Target, Thiol-disulfide isomerase-like thioredoxin from Sphingobacteriaceae: MKKLSFILLFVAVSTGCFAQQVKPIKFSQLQNRYSSVNDTTYIINFWATWCAPCIKELPNFVQLQEQYRTDKLKVILVSMDFKSKLESSVQPFVKRNKIPLEVLLLDEKDQGAVIDEVDKSWSGALPGTLIINAKNDYRKFYERDFNFDELKDAYLLTKK
Starting binder, a 64-residue helical minibinder: QDEDLEQALAFYRYFLEKYRRRGPDSAKFREQFSAFLKWFQEMAEYVLDSDEYNELLEEIRKLR

Predicted structure:
């Protein structure tokens, strides 16, 4: 009877340690990271806590990273929430939903210039997803949400 | 608080100017700017309190 109680307590403590800390990032640092000449495919998802279709699709990005965990694939979630909302909205959302992916917040006062720098055809509407492998000269931007099969197909196009 | 209002205004000014370059009376400007205004309003109402949002609306009116 006491042995089961110790096991359950030990497991519960372990699960509380994996919430992601959301880090602010300047766009130049983000751009340098996904433009690195390595064999990693980056999937950069631009989202916000006020964006209902962004929130609905987030589990598909988690599932993609898990399904292809042995690939050179890095999914990064970039919040477009204003920096003032990091502690009040973004960090609590990431903790509450136990998001296991890396989450960054775009620390730029001029987000419009960033949107154009990511892709000049982007209207700024969320969600937006950049898929890029700089080593292989692959770059495609998607101004749309994804179900899992659509996201998977978009990723598999990078492997051609 | 004031930083959020300033950031929302900077965002509005950027896209106003971007789409105005299409010709402010063009169908393409009206279509693109209307799409922008919809999600901008959703964002601004979420981010700003009611006093800040009212001030945003007043500043936007001056930019017309």
């Amino acid at each position: 009877m006491k042995k089961l109680s110790f096991i359950l307590l030990f497991v519960a403590v372990s699960t509380g340690c994996f919430a992601q800390q959301v880090k602010p990032i300047k766009f130049s640092q983000l751009q340098n990271r996904y433009s690195s000449v390595n064999d990693t495919t980056y999937i950069i998802n631009f989202w916000a806590t006020w964006c209902a279709p962004c929130i609905k699709e987030l589990p598909n990005f988690v599932q993609l990273q898990e399904q292809y965990r042995t690939d050179k694939l890095k999914v990064i979630l970039v919040s477009m929430d204003f920096k003032s909302k990091l502690e009040s909205s973004v960090q609590p959302f990431v903790k509450r939903n136990k998001i296991p992916l890396e989450v960054l917040l775009l620390d730029e006062k001029d987000q419009g210039a960033v949107i154009d720098e990511v892709d000049k055809s982007w209207s700024g509407a969320l969600p937006g997803t950049l898929i890029i492998n700089a080593k292989n000269d692959y770059r495609k931007f998607y101004e749309r949400d994804f179900n899992f099969d659509e996201l998977k197909d978009a990723y598999l196009l990078t492997k051609k | 608080q004031d930083e959020d209002l300033e950031q929302a205004l900077a965002f509005y000014r950027y896209f106003l100017e971007k789409y105005r370059r299409r010709g402010p009376d063009s169908a393409k400007f009206r279509e693109q700017f209307s799409a922008f205004l919809k999600w901008f309003q959703e964002m601004a109402e979420y981010v700003l309190d009611s006093d800040e949002y009212n001030e945003l609306l007043e500043e936007i009116r001056k930019l017309r």

The binder sat on a mostly nonpolar patch of the target formed by W50, F82, G112, A113, I115 and the G124-A125-L126 loop. Charged residues lay around it: K85 near one end, D116 near the other. W50 comes just before the CAPC motif typical of the thioredoxin family. Binder helix 1 supplied D4, Q7, A8, F11, Y14, F15, K18 and Y19, and helix 2 supplied W39, M43, Y46 and V47.

Everything here, poses and binding calls alike, was predicted by computer and never measured. Each mutant was built on the running best and compared with it. Changes came in threes, so credit or blame for any single one is tentative.

## Mutant 1: E3V + F15M + K18M

All three positions are in helix 1. E3 had no steady contact with the target. F15 lay against the target's G112, I115 and S123, while K18 formed a salt bridge with D116 and hydrogen-bonded to the backbone of W122. The mutant was much less likely to bind, by the model, so the starting design remained the running best. No reliable docked pose came out, so the new contacts can't be read. A likely contributor is K18M, since methionine has no charge to pair with D116.

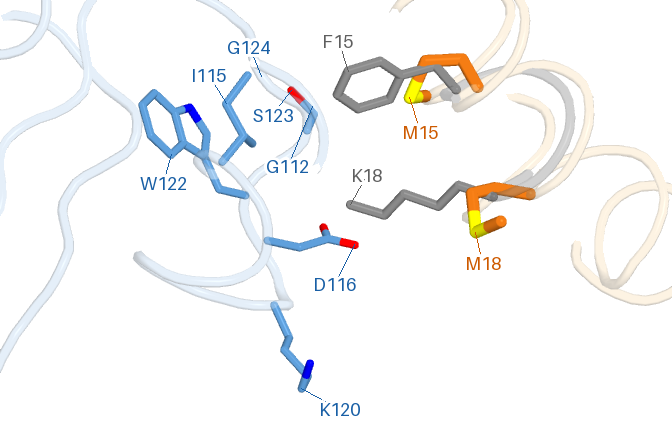
Close-up of K18M and F15M laid onto the earlier design's pose, with old side chains gray, new ones orange and the target's residues blue, including I115, D116, W122 and S123. Only one of the repeated predictions is pictured each time, with dashes for its possible hydrogen bonds; only those that persist from model to model count as bonds in the text.

## Mutant 2: Q7Y + F15Y + Y19T

Helix 1 changed again. Q7 touched the target's F82 and K109 and hydrogen-bonded to the backbone of E108. F15 covered G112, I115 and S123, and Y19 hydrogen-bonded to the backbone of S123. This combination was strongly disfavored by the calculation, and nothing was carried forward. The model could not place the binder with confidence. Threonine is much shorter than tyrosine, so Y19T may have given up the reach to S123.

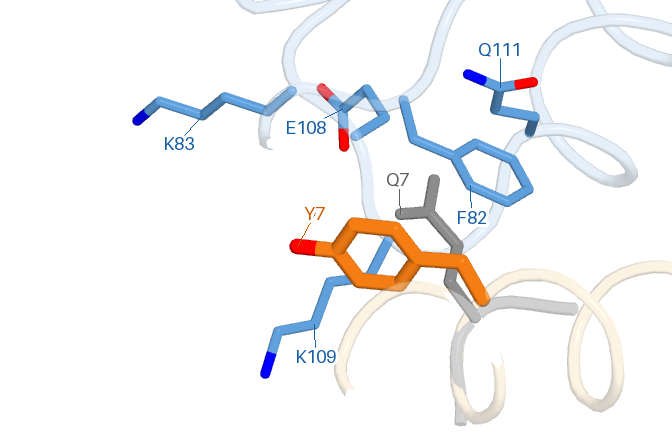
Close-up of Q7Y beside the target's F82, K83, E108, K109 and Q111.

## Mutant 3: Y19H + W39F + V47L

Y19 held the backbone of the target's S123. On helix 2, W39 lay against G124 and A125, and V47 touched F82 and K85, with its own backbone hydrogen-bonded to K85. Predicted affinity fell, and the running best stood. H19 lost its steady contact, and L47 kept F82 and K85 but not the backbone hydrogen bond. F39 actually touched more of the target, adding W50 and L126. The lost hydrogen bonds may have outweighed that gain, although new polar contacts from E3, K18 and Q32 blur the picture.

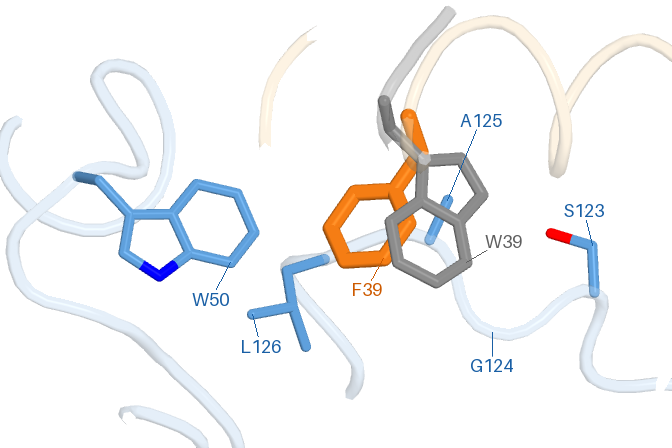
Close-up of W39F with the target's W50, S123, G124, A125 and L126.

## Mutant 4: Q7W + Y46W + V47L

Q7 bridged the target's F82, K109 and the E108 backbone. Y46 lay against W50 and hydrogen-bonded to T49, and V47 sat by F82 and K85. The three changes together were predicted to be severely damaging, so the starting design was kept. With no dependable pose, individual contacts can't be compared. Q7W is a reasonable suspect, because it swapped a compact polar side chain for a large, mostly nonpolar one where the target offers a polar backbone.

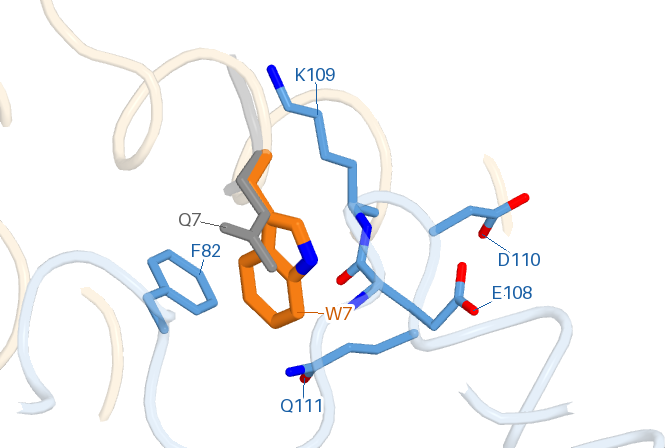
Close-up of Q7W laid onto the earlier design's pose, near the target's F82, E108, K109, D110 and Q111.

## Mutant 5: F11Y + W39T + Y46K

F11 covered the target's Q111, G112 and I115. W39 rested on G124 and A125, and Y46 paired contact with W50 and a hydrogen bond to T49. The model expected weaker binding than from the running best, which stayed in place. Its pose was too uncertain to show what the new residues touched. W39T probably hurt, since threonine is small and has no aromatic ring to cover the loop.

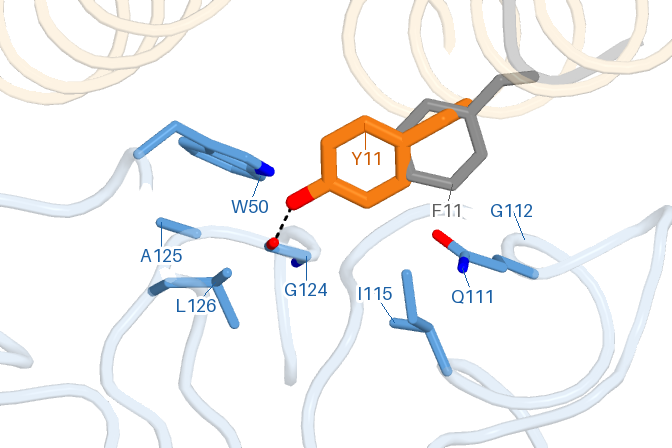
Close-up of F11Y with the target's W50, Q111, G112, I115, G124, A125 and L126.

## Mutant 6: F15S + Y19Q + M43W

F15 filled the space by the target's G112, I115 and S123, Y19 hydrogen-bonded to the S123 backbone, and M43 on helix 2 touched W50 and F82. This mutant was far less likely to bind, by the model, and none of it was kept. Again there was no trustworthy pose. F15S likely mattered, as serine is small and polar and would cover little of I115.

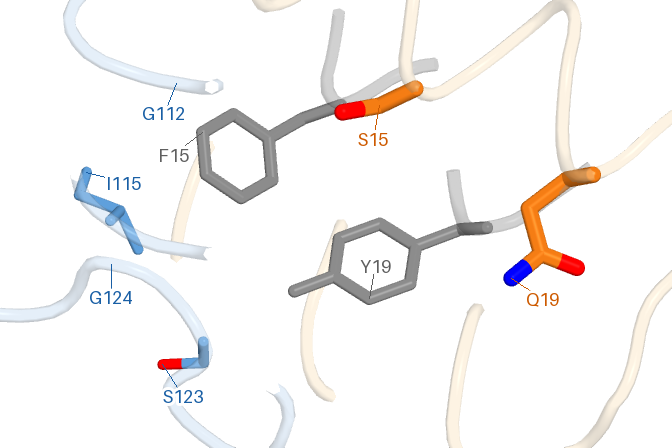
Close-up of F15S and Y19Q laid onto the earlier design's pose, near the target's G112, I115, S123 and G124.

## Mutant 7: F11M + F15Y + Y46W

F11 touched the target's Q111, G112 and I115, F15 touched G112, I115 and S123, and Y46 touched W50 and hydrogen-bonded to T49. The set was predicted to be tolerated, about level with the running best, but it did not replace it. M11 kept only Q111, Y15 only G112 and W46 only W50. All three replacements were still large, which may be why the losses cost so little. F15Y and Y46W had each appeared in a badly ranked mutant, so neither seems ruinous by itself.

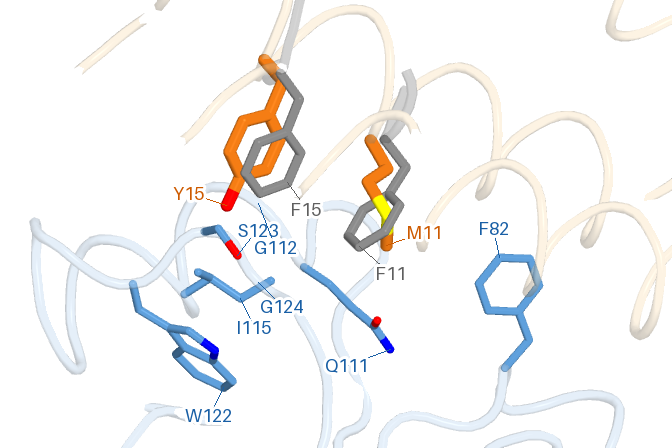
Close-up of F15Y and F11M with the target's F82, Q111, G112, I115, W122, S123 and G124.

## Mutant 8: Q7A + Y14F + W39Y

Q7 held the target's E108 backbone and touched F82 and K109. Y14 lay against G112, A113 and D116, with a hydrogen bond to D116, and W39 covered G124 and A125. The mutant was predicted to weaken binding, leaving the starting design in front. The docked arrangement was not confident. Q7A is one plausible cause, since alanine's side chain cannot hydrogen-bond to E108.

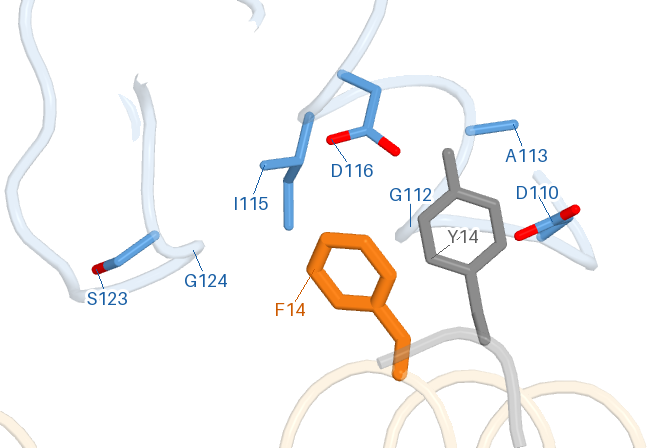
Close-up of Y14F with the target's D110, G112, A113, I115, D116, S123 and G124.

## Mutant 9: A8D + Y14F + Y19L

A8 touched the target's F82. Y14 sat on G112, A113 and D116 and hydrogen-bonded to D116, and Y19 hydrogen-bonded to the S123 backbone. Predicted affinity fell sharply, and the running best did not change. No firm pose was found. A8D probably fits poorly, because it puts a negative charge where a small nonpolar residue had met an aromatic ring.

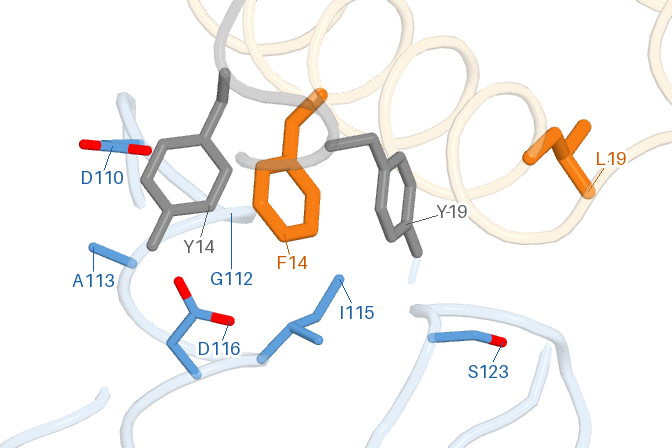
Close-up of Y14F and Y19L with the target's D110, G112, A113, I115, D116 and S123.

## Mutant 10: F11L + Y14F + W39Y

F11 touched the target's Q111, G112 and I115. Y14 covered G112, A113 and D116 and hydrogen-bonded to D116, while W39 rested on G124 and A125. This set was predicted to be strongly advantageous and became the new running best, with all three changes carried forward. L11 kept only Q111. F14 lost the hydrogen bond but held all three neighbors, and Y39 now also reached W50 and L126. K18 and Q32 gained hydrogen bonds to the backbones of K120 and S121, while D4 lost its salt bridge with K85.

The contacts don't fully explain the gain, since F39 in mutant 3 touched the same four residues as Y39. Mutant 8 shared Y14F and W39Y, so what separates the two is Q7A there and F11L here.

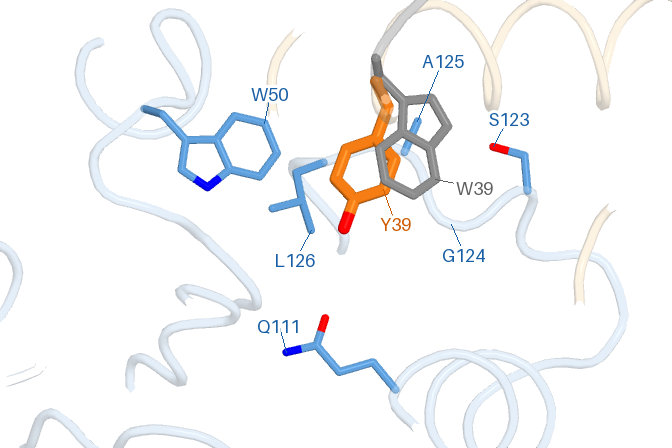
Close-up of W39Y with the target's W50, Q111, S123, G124, A125 and L126.

## Mutant 11: L5S + F29L + Q32T

L5 and F29 had no steady contact with the target, and Q32 hydrogen-bonded to the backbone of S121. The mutant was disfavored by the calculation, so mutant 10 remained the running best. The binder shifted on the target. T32 moved to W50, A125 and L126, with a hydrogen bond to the L126 backbone, and L29 met S123. D4 lost F82, and F15 lost I115. Threonine is shorter than glutamine, which may be why the S121 contact was lost.

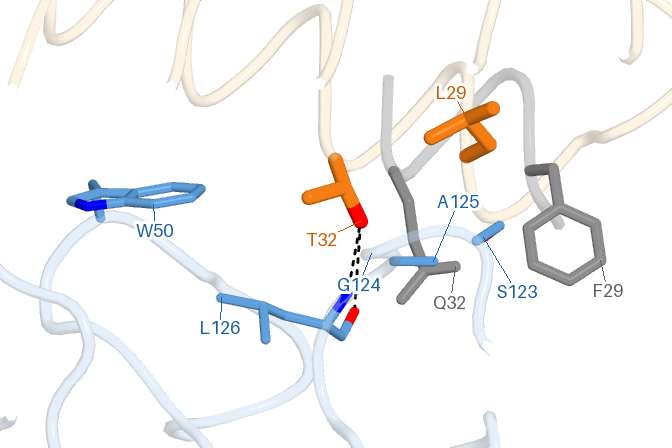
Close-up of Q32T and F29L, with the old binder laid onto the new pose, near the target's W50, S123, G124, A125 and L126.

## Mutant 12: K28R + F29L + Y46E

K28 and F29 had no steady contact with the target. Y46 lay against W50 and hydrogen-bonded to T49 and S89. By the model, this mutant was more likely to bind, and it became the new running best, with all three changes kept. E46 gave up both hydrogen bonds but stayed on W50. Elsewhere, D4 regained its salt bridge with K85, and Q32 added hydrogen bonds to the backbones of K120 and W122. The restored charge pair is a plausible part of the gain, though no variant isolates it.

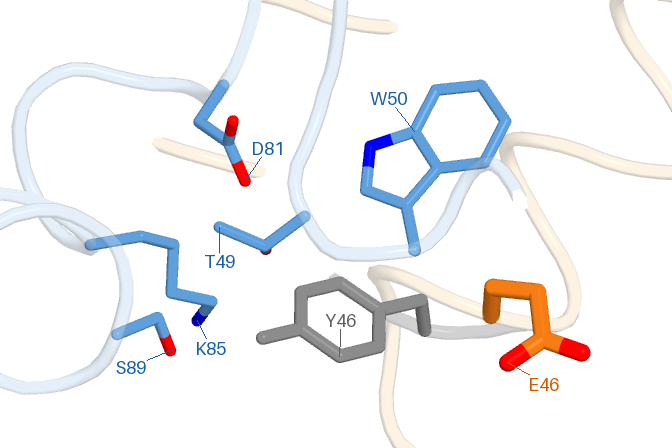
Close-up of Y46E with the target's T49, W50, D81, K85 and S89.

## Mutant 13: Q32T + E45K + Y53A

Q32 now hydrogen-bonded to the backbones of the target's K120, S121 and W122 and lay against W122 and S123. E45 and Y53 had no steady contact. Binding was predicted to weaken, and mutant 12 was retained. The pose shifted much as in mutant 11, with T32 again on W50, A125 and L126. The D4 salt bridge with K85 disappeared. The shorter T32 probably could not keep glutamine's polar contacts.

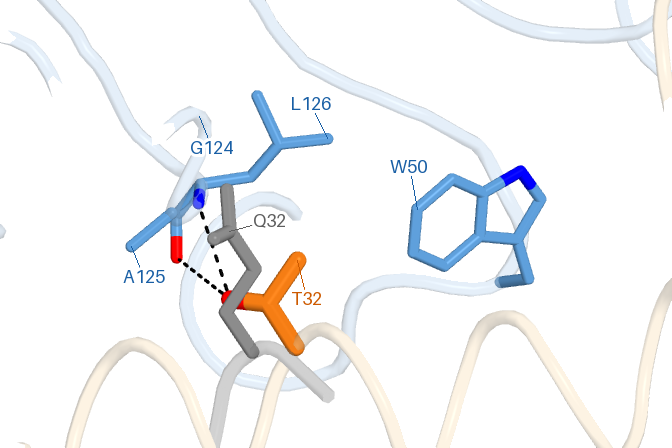
Close-up of Q32T, with the old binder laid onto the new pose, near the target's W50, G124, A125 and L126.

## Mutant 14: K18R + A35Y + F36Y

K18 paired with the target's D116 and hydrogen-bonded to the K120 backbone. A35 made only slight contact with S123, and F36 lay against S123. The combination was predicted to be highly damaging, so the running best was unchanged. R18 kept the salt bridge, but Y35 and Y36 both landed on W50 and the binder moved. D4 lost F82 and K85. The extra bulk of A35Y may have forced the shift.

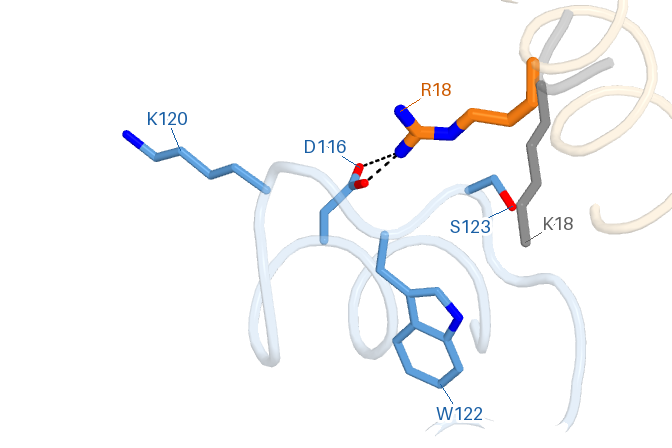
Close-up of K18R, with the old binder laid onto the new pose, near the target's D116, K120, W122 and S123.

## Mutant 15: F14L + Y39F + V47E

F14 covered the target's G112, A113 and D116. Y39 spanned W50, G124, A125 and L126, and V47 touched W50 and F82. Predicted affinity dropped steeply, and nothing was carried forward. The model gave no settled pose. V47E is a likely problem, as it places a negative charge against two aromatic residues.

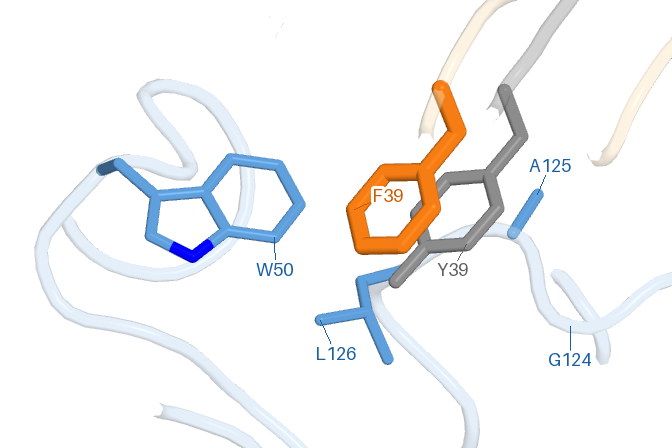
Close-up of Y39F laid onto the earlier design's pose, near the target's W50, G124, A125 and L126.

## Mutant 16: D4S + Q32P + E46S

D4 touched the target's F82, hydrogen-bonded to S84 and paired with K85. Q32 held the K120, S121 and W122 backbones, and E46 lay on W50. The calculation heavily disfavored this mutant, and mutant 12 stayed in front. S4 kept F82 and S84 but lost K85, P32 made only marginal contact with S123, and S46 still touched W50. The lost polar contacts are the likely reason: serine has no charge for K85, and proline's side chain cannot hydrogen-bond.

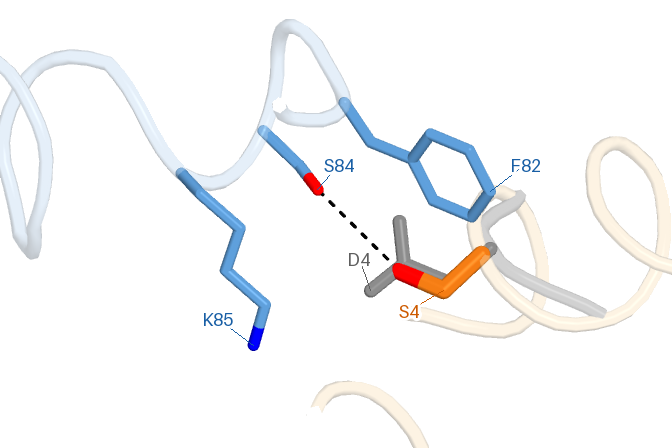
Close-up of D4S with the target's F82, S84 and K85.

## Mutant 17: L11P + F14L + E46M

L11 touched the target's Q111, F14 covered G112, A113 and D116, and E46 lay on W50. This mutant was much less likely to bind, by the model, and the running best held. No pose was reliable enough to interpret. L11P is the obvious suspect, because proline generally disrupts the middle of a helix.

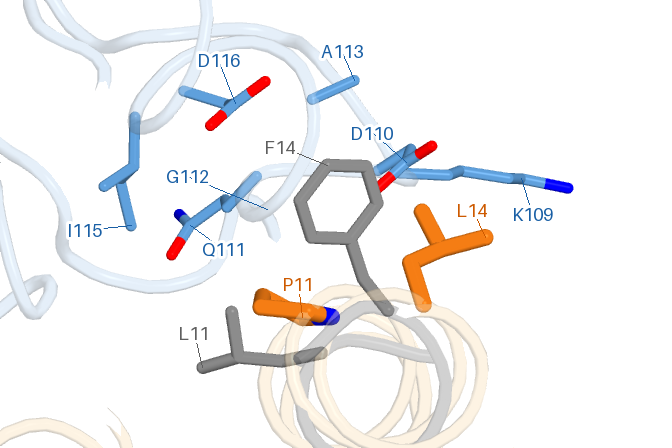
Close-up of F14L and L11P laid onto the earlier design's pose, near the target's K109, D110, Q111, G112, A113, I115 and D116.

## Mutant 18: F14I + F15N + F36W

F14 sat on the target's G112, A113 and D116, F15 on I115 and S123, and F36 on S123. Together the changes were predicted to weaken binding greatly, and none was kept. The pose was again unresolved. F15N probably contributed, since it put a polar side chain against nonpolar I115.

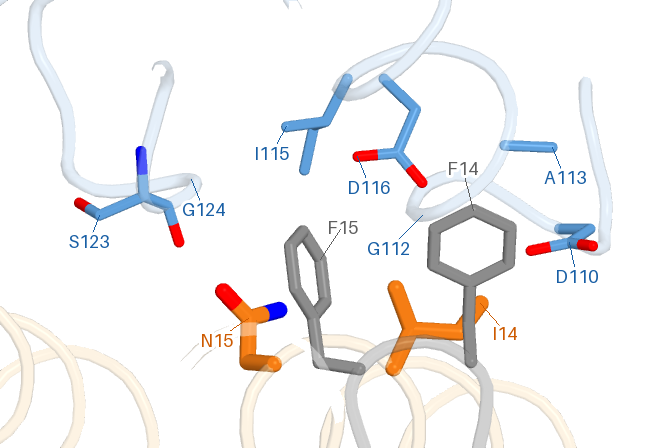
Close-up of F14I and F15N with the target's D110, G112, A113, I115, D116, S123 and G124.

## Where it ended up

Mutant 12 was the overall best, predicted to bind far better than the starting design. It carries F11L, Y14F, K28R, F29L, W39Y and Y46E.

Best design: QDEDLEQALALYRFFLEKYRRRGPDSARLREQFSAFLKYFQEMAEEVLDSDEYNELLEEIRKLR

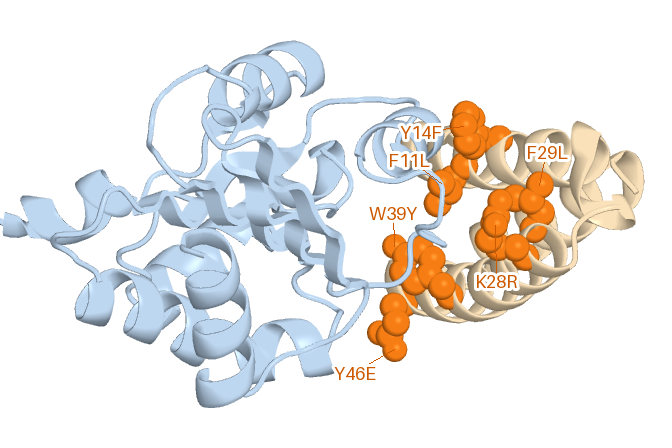
The whole complex, target pale blue and binder pale orange, with the side chains that differ from the start shown as orange spheres.

## What this target wants from a binder

The predictions favor a nonpolar, largely aromatic center with polar contacts around it. At 14, phenylalanine suits G112 and A113; leucine and isoleucine appeared only in mutants that fell far behind. At 15, keep phenylalanine: tyrosine was tolerated once, but methionine, serine and asparagine came with large losses. At 39, tyrosine over W50 and the G124-L126 loop is the best supported choice, with phenylalanine and threonine both in losing sets. Position 11 accepts leucine or methionine, but proline is a poor bet. Small or nonpolar residues belong at 8, 43 and 47, near F82.

Around that center, keep D4 for K85, Q7 for the E108 backbone, K18 for D116 and Q32 for the K120-W122 backbone. Every change tried at these four positions came in a losing mutant, as did every change to Y19. Position 46 is more permissive. Glutamate was in the best design and tryptophan was tolerated once, while lysine, serine and methionine came with losses.

Avoid charge against F82, small or polar residues in the center, and changes that shift the pose and cost D4 its contacts. Because changes always came in threes, these are leanings, best checked with single changes and then at the bench.